# Fitting a minibinder to a methyltransferase domain

A tryptophan, the bulkiest of the amino acids, sits on a strand at the site considered here. It belongs to the target, a methyltransferase type 11 domain-containing protein.

Target sequence: MKILDACCGGKMFWYEKALPFVTFQDIRAGVKEYSGGRKIRIEPNHVGDVTSMDFADGAFDVVIFDPPHMIRAGKTSWLNIKYGKLPEEWESWITKAFAECFRVLRSNGILVFKWNSAQIPFAKVVKLSPYRPILGDKRASTKWTIFVKMEMLIKNNSQE

The starting minibinder, 63 residues long: DDDDFYNLDQYTPEERAEMQEVIDTAENPAELVAGAAKVAKKHGVGVMRFVMNVLMQAFKQQR

Backbone model:
């Protein structure tokens, strides 16, 4: 089973941070220091852009997509360093990222999507997915959503 | 209690046994999710949390 963590950041999703069957991707790499002398370690084993990935179609059984969720992080570099920041054209960015995540996902594979709705509502981002979600956990402003790459779940499939 | 999300001790021996049966029989990730959801509904446990625990166990077992 091959897993892509598409925007791995500090790998906070992972209890084990060095699993051999996981490709940890981020466009950033390095150790960043922020306020209070605290550090974040962004240690991908593949440096890449989730909106244009260098992987074959269907390469992964599971894709974890925990993208940046903020367009405004104030002027403090702390939030930008820890979480990253979405570009101003975030709708196009998220649309491309979803498309690429599903492209590299195998048929009947799953995408695990994490989103914090503090700045951008979940409803707005989930609409940008080419597939309909099947399961979700709605806890406060953070949501976990599972998508399955199945033809019957494709949006705008002559029935949309 | 956030550290308990992936702790299997939150589940009964019967729930863990049925989790393992889903892992042993599923041929792809979609079947893991479907099987896990059925078990969670049968036992009245939180569906998303159970599904995520099944997935993490399957990843650890290379299924």
């Amino acid at each position: 089973m091959k897993i892509l963590d598409a925007c791995c950041g500090g790998k906070m999703f992972w209890y084990e941070k060095a699993l051999p069957f996981v490709t940890f991707q981020d466009i950033r790499a390095g150790v960043k220091e922020y306020s209070g002398g605290r550090k974040i370690r962004i240690e991908p084993n593949h440096v890449g852009d989730v909106t244009s990935m260098d992987f074959a179609d269907g390469a992964f059984d599971v894709v974890i997509f925990d993208p940046p969720h903020m367009i405004r992080a104030g002027k403090t570099s702390w939030l930008n360093i820890k979480y990253g920041k979405l570009p101003e054209e975030w709708e196009s960015w998220i649309t491309k990222a979803f498309a690429e995540c599903f492209r590299v996902l195998r048929s009947n594979g799953i995408l695990v999507f994490k989103w914090n709705s503090a700045q951008i509502p979940f409803a707005k981002v989930v609409k940008l997915s080419p597939y309909r979600p099947i399961l979700g956990d709605k806890r406060a402003s953070t949501k976990w959503t599972i998508f399955v790459k199945m033809e019957m779940l494709i949006k705008n499939n002559s029935q949309e | 209690d956030d550290d308990d999300f992936y702790n299997l001790d939150q589940y009964t021996p019967e729930e863990r046994a049925e989790m393992q049966e889903v892992i042993d029989t599923a041929e792809n990730p979609a079947e893991l999710v479907a099987g896990a959801a059925k078990v969670a509904k049968k036992h009245g446990v939180g569906v998303m949390r159970f599904v995520m625990n099944v997935l993490m166990q399957a990843f650890k077992q290379q299924r």

All structures and binding outcomes here come from computer prediction, and none is measured. Each variant makes one or more swaps in the binder and is compared with the current lead, the best design so far.

## Variant 1: V33Y + R63I

V33 lies in helix 2 and R63 ends the chain. Neither has known target partners, because the starting design cannot be placed reliably. Is V33Y + R63I an improvement or a regression in predicted binding?

Result: A regression. The variant has no reliable placement either, so no contact explains the drop.

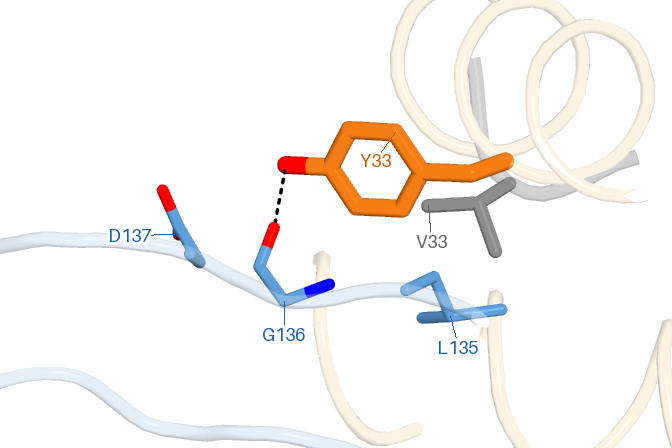
V33Y near target L135, G136 and D137, with the old binder laid onto the new pose, the old side chain gray, the new one orange and target residues blue. The close-ups each come from a single predicted structure, whose polar contacts are dashed; the text counts only contacts that most of the models share.

## Variant 2: L55I

L55 sits in helix 3, with no established contacts. True or false: with L55I, the binder is predicted to bind less well than the current lead?

Result: False; it is expected to bind about as well. The two side chains share size and hydrophobicity, which may be why. The swap is not kept.

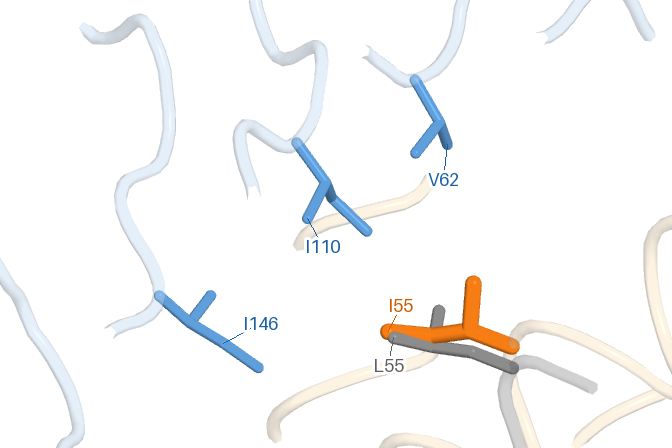
L55I beside target V62, I110 and I146.

## Variant 3: L55E + Q62K

These swaps put charges at two helix 3 positions whose partners are undefined. What is their effect on predicted affinity?

Result: It decreases. The binder's position stays uncertain, and this variant alone cannot separate the two effects.

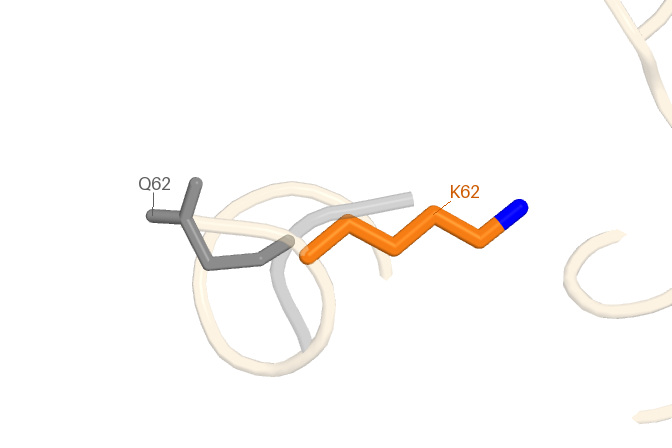
Q62K, with the old binder overlaid on the new pose and no target residue close enough to draw.

## Variant 4: A30V

A30, in helix 2, has no assigned target neighbors. Does enlarging it to valine improve or worsen modelled binding?

Result: It worsens it. There is no dependable pose to interpret, though valine generally suits helices less well than alanine.

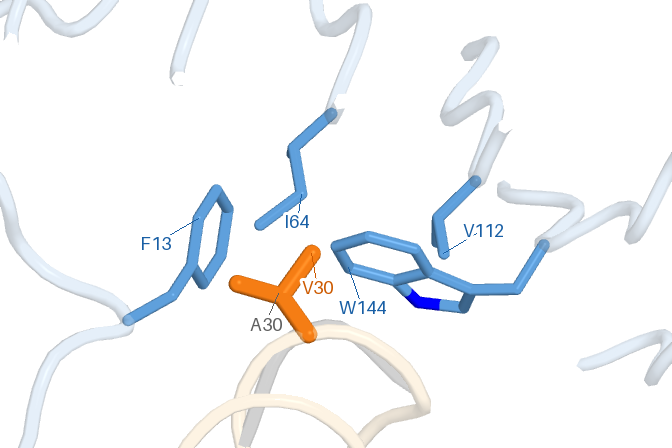
A30V near target F13, I64, V112 and W144, with the old binder overlaid on the new pose.

## Variant 5: E27V

E27 is an acidic loop residue without known contacts. True or false: replacing it with hydrophobic valine weakens predicted binding?

Result: True. The docking remains unresolved and offers no reason.

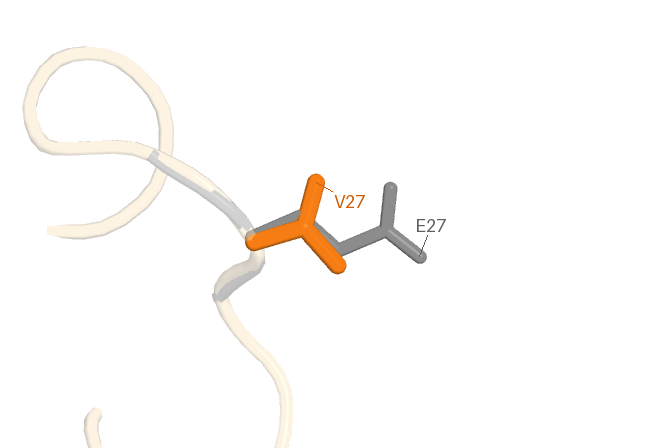
E27V, with the old binder overlaid on the new pose and no target residue in drawing range.

## Variant 6: N28M + A30L

Loop residue N28 and helix 2 residue A30, neither with a defined partner, become larger and more hydrophobic. How does computed affinity respond?

Result: It falls, with no trustworthy pose. As with A30V, bulk at position 30 may be unwelcome, but N28M could also contribute.

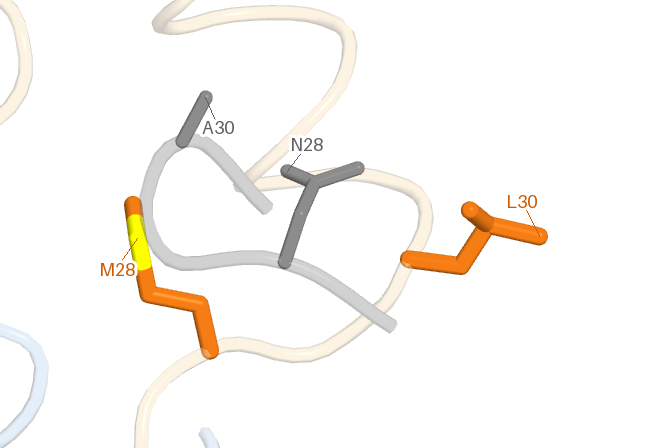
N28M + A30L, with the old binder overlaid on the new pose and no target residue near enough to show.

## Variant 7: M56E

M56 is a hydrophobic helix 3 residue with undetermined contacts. Is glutamate there a step forward or back for predicted binding?

Result: A step back. Trading hydrophobic surface for charge may be the cost, but no settled pose confirms this.

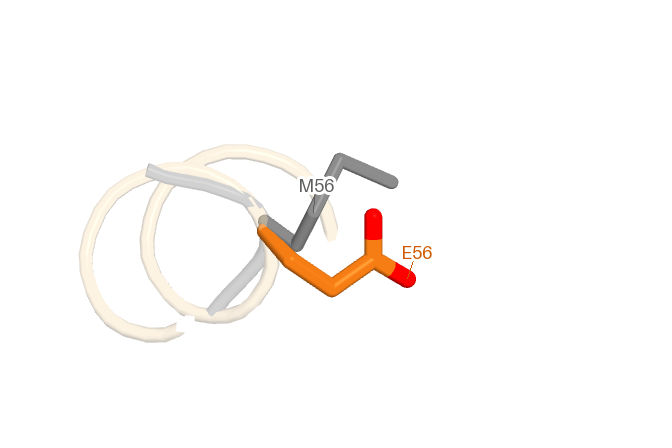
M56E, with the old binder overlaid on the new pose and the target too distant to draw.

## Variant 8: P29R + V51I + L55K

P29 in helix 2 and L55 in helix 3 become positive, while V51 in helix 3 grows slightly. None has known partners. True or false: the binder is now expected to bind less well?

Result: True. Its placement is still doubtful, and no single swap can be blamed.

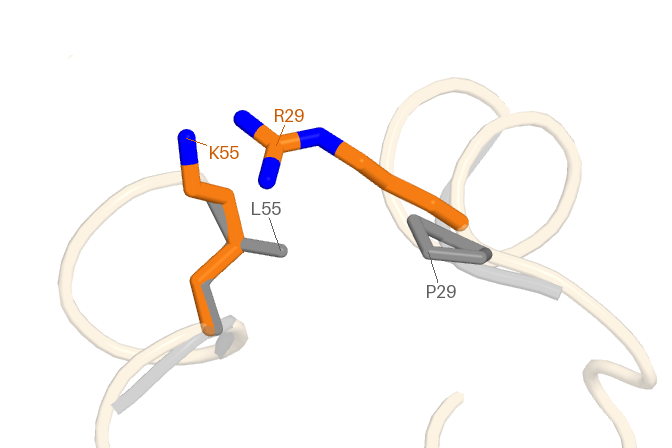
P29R + L55K, with the old binder overlaid on the new pose and no target residue close enough to show.

## Variant 9: V33L + M48H + V51I

Three hydrophobic residues with unassigned contacts change: V33 in helix 2, and M48 and V51 in helix 3. What happens to modelled affinity?

Result: It decreases. The more polar histidine is the largest chemical change, but its effect is not isolated and no clear binding mode emerges.

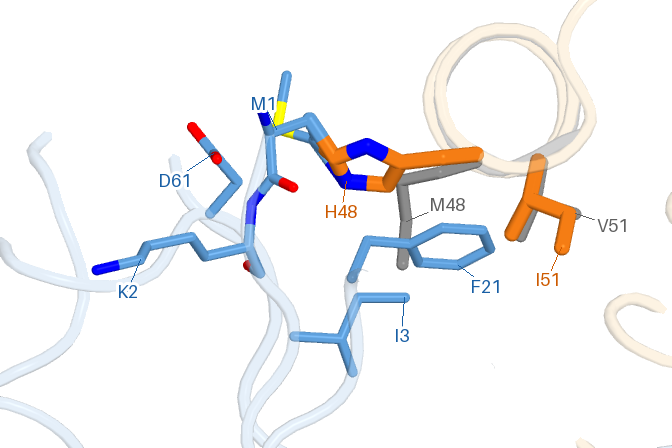
M48H + V51I near target M1, K2, I3, F21 and D61, with the old binder overlaid on the new pose.

## Variant 10: L55E

Helix 3 residue L55, its partners unknown, now becomes glutamate with no accompanying swap. Is that an improvement or a regression in computed binding?

Result: A regression, again without a firm pose. Since isoleucine is tolerated here, the position probably prefers a hydrophobic side chain.

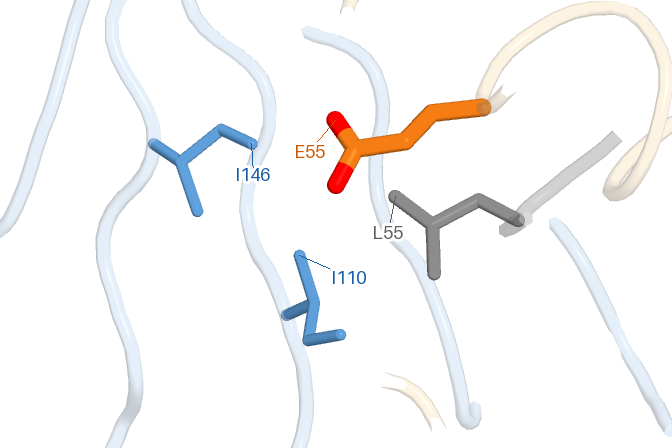
L55E beside target I110 and I146.

## Variant 11: P29D + M48V + Q62M

P29 in helix 2 turns acidic, while in helix 3 M48 shortens and Q62 loses its amide. None has established contacts. True or false: predicted binding falls below that of the current lead?

Result: True. With no credible pose, the cause is unclear. The starting design remains the current lead.

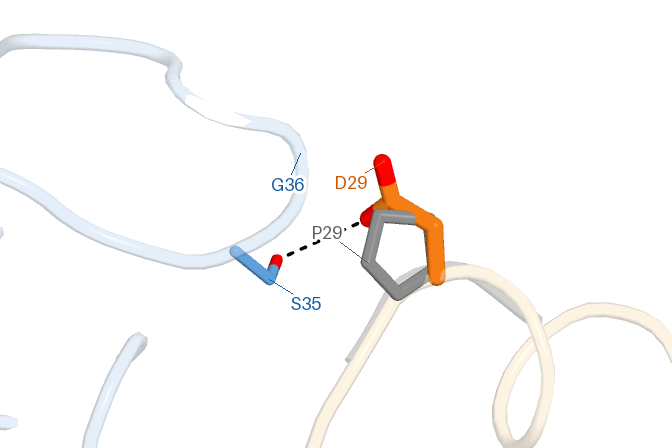
P29D near target S35 and G36, with the old binder overlaid on the new pose.

## Variant 12: D4R + G46N

Two loop residues without defined partners change: D4 reverses its charge and G46 acquires an amide side chain. What is the effect on predicted affinity?

Result: It increases, and the binder takes up a well-defined pose. Its R4 rests against target F13 and Y15, and its N46 hydrogen-bonds to target D137. Arginine lies well against aromatic rings and asparagine can donate a hydrogen bond to a carboxylate, so either swap may help. Both carry forward in the current lead.

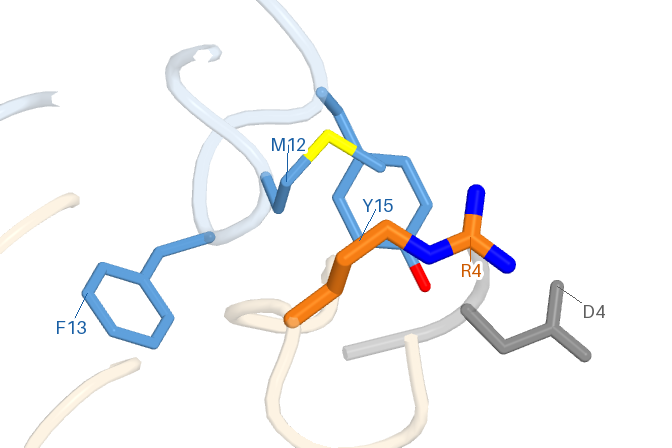
D4R near target M12, F13 and Y15, with the old binder overlaid on the new pose.

## Variant 13: V47A

V47, in helix 3, only grazes target L135. Does trimming it to alanine improve or worsen modelled binding?

Result: It improves it, and the swap is kept. A47 still just brushes target L135, but binder M52 gains contact with target F13. The benefit may be indirect, with the smaller, helix-friendly alanine letting helix 3 settle against the target.

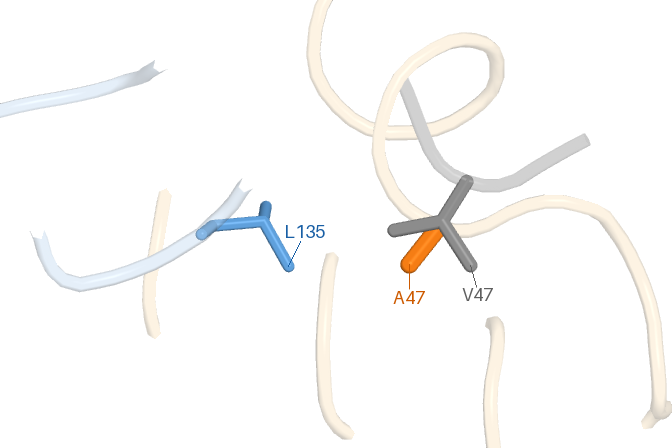
V47A beside target L135.

## Variant 14: N28H + A30L

Loop residue N28 and helix 2 residue A30 both lie against target N108, and A30 shares a backbone hydrogen bond with it. True or false: N28H + A30L weakens predicted binding?

Result: True, by a wide margin, and the defined pose is lost. Backbones this close probably leave little room for leucine. That agrees with the earlier enlargements of A30, although histidine may share the blame.

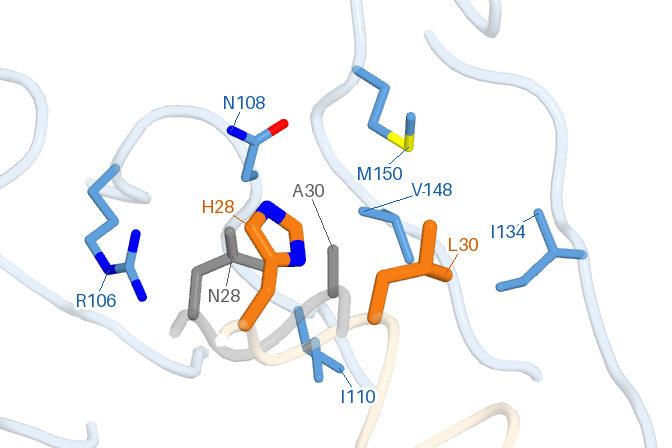
N28H + A30L among target R106, N108, I110, I134, V148 and M150.

## Variant 15: V33E + Q62K

V33 in helix 2 nestles against target I110 and I146, while Q62 in helix 3 hydrogen-bonds to the backbone of target M1. How does giving both a charge affect computed affinity?

Result: It drops sharply, and the binder can no longer be placed reliably. Burying glutamate against two isoleucines is a likely cost, though lysine may also disrupt the hydrogen bond.

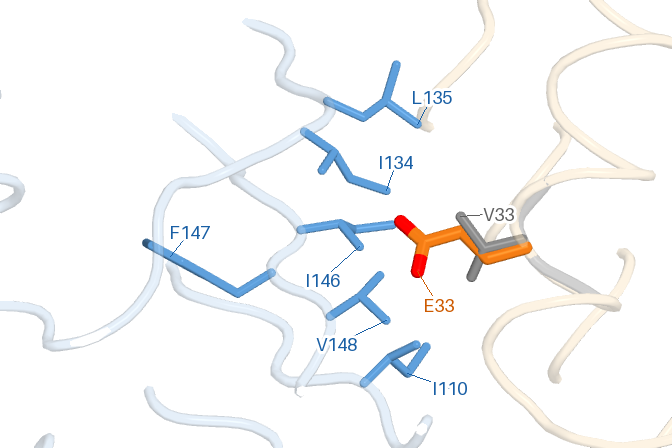
V33E near target I110, I134, L135 and I146, with the variant laid onto the earlier design's pose.

## Variant 16: D1Y + R49Q + F59V

D1, in the opening loop, skims target M12, K82 and Y83. In helix 3, R49 has no lasting partner, and F59 presses against target M1, I3, F21 and V62. Is the triple swap an improvement or a regression in predicted binding?

Result: A large improvement, which becomes the current lead. Y1 lies against target Y15 and forms a backbone-to-backbone hydrogen bond with target M12. Q49 lightly contacts target D137, and V59 retains only target F21.

Binder R4 also gains a salt bridge to target D137 and leans on target R139, despite their like charges. Tyrosine may anchor the opening loop, and removing R49's charge may favor R4's new pairing. No swap is isolated, so the gain belongs to the set.

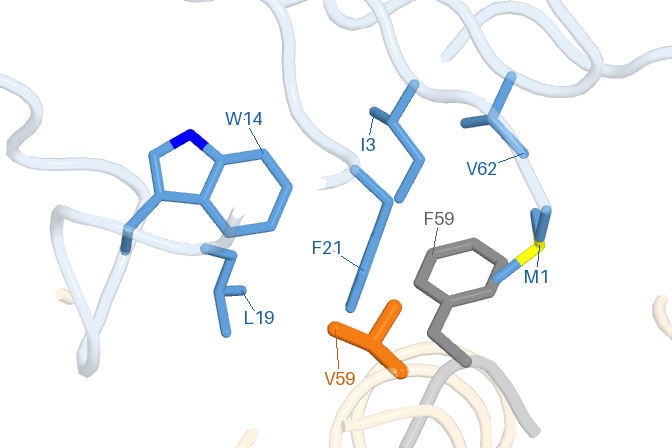
F59V among target M1, I3, W14, L19, F21 and V62.

## Variant 17: R63W

The terminal R63 touches target E16 and L19 and forms a salt bridge with E16. True or false: with tryptophan there, the binder is expected to bind less well?

Result: True, and the predicted loss is large. W63 instead lies against target M1, with a hydrogen bond between their backbones. Elsewhere, binder P29 trades target V62 for R106, and binder V59 reaches target I3. Binder R4 stops resting on target R139, and binder Y6 loses its hydrogen bond to the backbone of target Y15. Losing the salt bridge may let the whole binder shift, at a cost the new contacts do not repay.

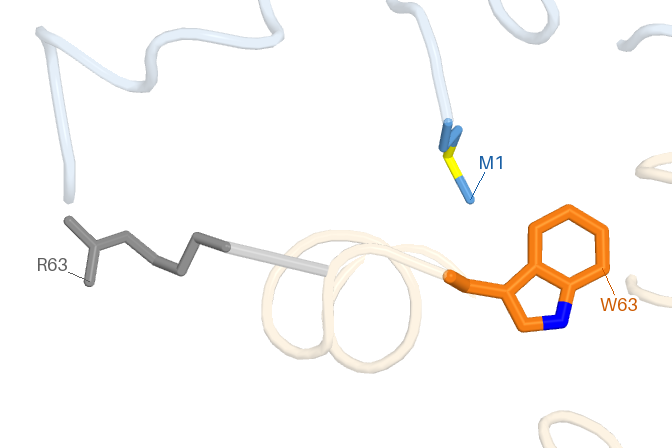
R63W beside target M1, with the old binder overlaid on the new pose.

## Variant 18: V33T + Q49K + R63M

V33 in helix 2 meets target I110 and I146, Q49 in helix 3 grazes target D137, and terminal R63 pairs with target E16 while touching L19. What do these swaps do to modelled affinity?

Result: It decreases greatly, and the pose becomes uncertain. Threonine brings a hydroxyl to a hydrophobic contact, lysine restores a positive charge at position 49, and methionine cannot form a salt bridge. Any of these could contribute.

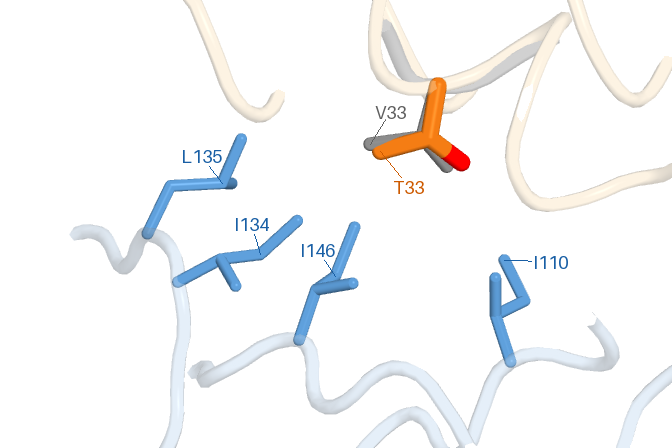
V33T beside target I110, I134, L135 and I146.

## Variant 19: M52Q

M52, in helix 3, fits against target F13 and V112. Is glutamine there a step forward or back for predicted binding?

Result: A long step back, leaving no dependable pose. Glutamine has about the same reach as methionine, so the likely problem is its polar amide, for which these two side chains offer no hydrogen-bond partner.

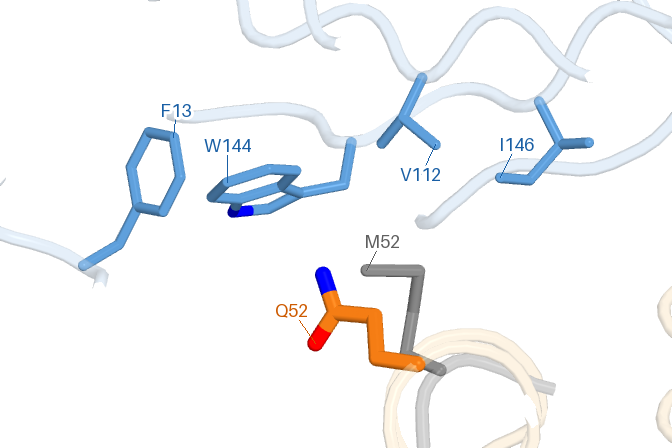
M52Q among target F13, V112, W144 and I146.

## What does this target want from a binder?

The best design is variant 16, which carries D1Y + D4R + G46N + V47A + R49Q + F59V. It is predicted to bind far better than the start, through a confidently modelled interface.

Final sequence: YDDRFYNLDQYTPEERAEMQEVIDTAENPAELVAGAAKVAKKHGVNAMQFVMNVLMQAVKQQR

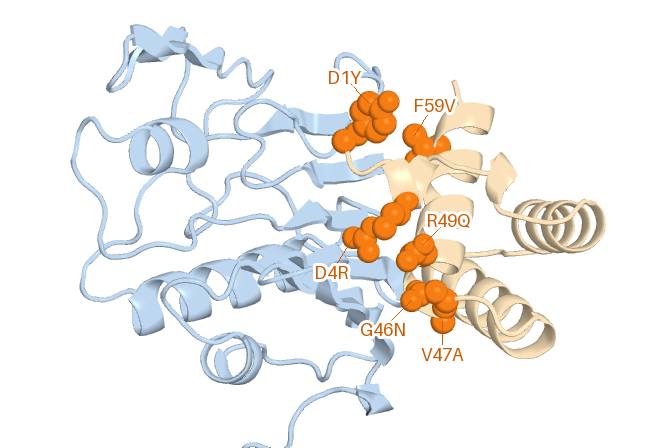
The whole final complex, with the target pale blue, the binder pale orange and the side chains that differ from the start as orange spheres.

The predictions favor a hydrophobic face on helices 2 and 3. Binder V33, M48, V51 and L55 together cover target strand residues I110, L135, W144 and I146. Binder M52 and M56 meet target F13, and binder V59 meets target F21. M52Q is the clearest warning against polarity on this face. L55E and M56E agree, although both come from designs without a reliable pose.

Small side chains appear to suit two binder positions. Alanine does better than valine at 47, and A30 hydrogen-bonds through its backbone to target N108. Every variant that enlarges A30 fares worse.

Around this core, the predictions favor aromatic contacts and complementary charges. Binder Y1 and Y6 lie against target Y15 and hydrogen-bond to the backbone of its loop, while binder F5 rests on target W144. Binder D2, R4 and R63 form salt bridges with target R139, D137 and E16 respectively, and binder Q62 hydrogen-bonds to the backbone of target M1. Y1 and R4 each arrive with other swaps, so their separate value is uncertain.

The changes to avoid, by these predictions, are polar or charged groups on the hydrophobic face, added bulk at position 30, and a hydrophobic replacement for the terminal arginine.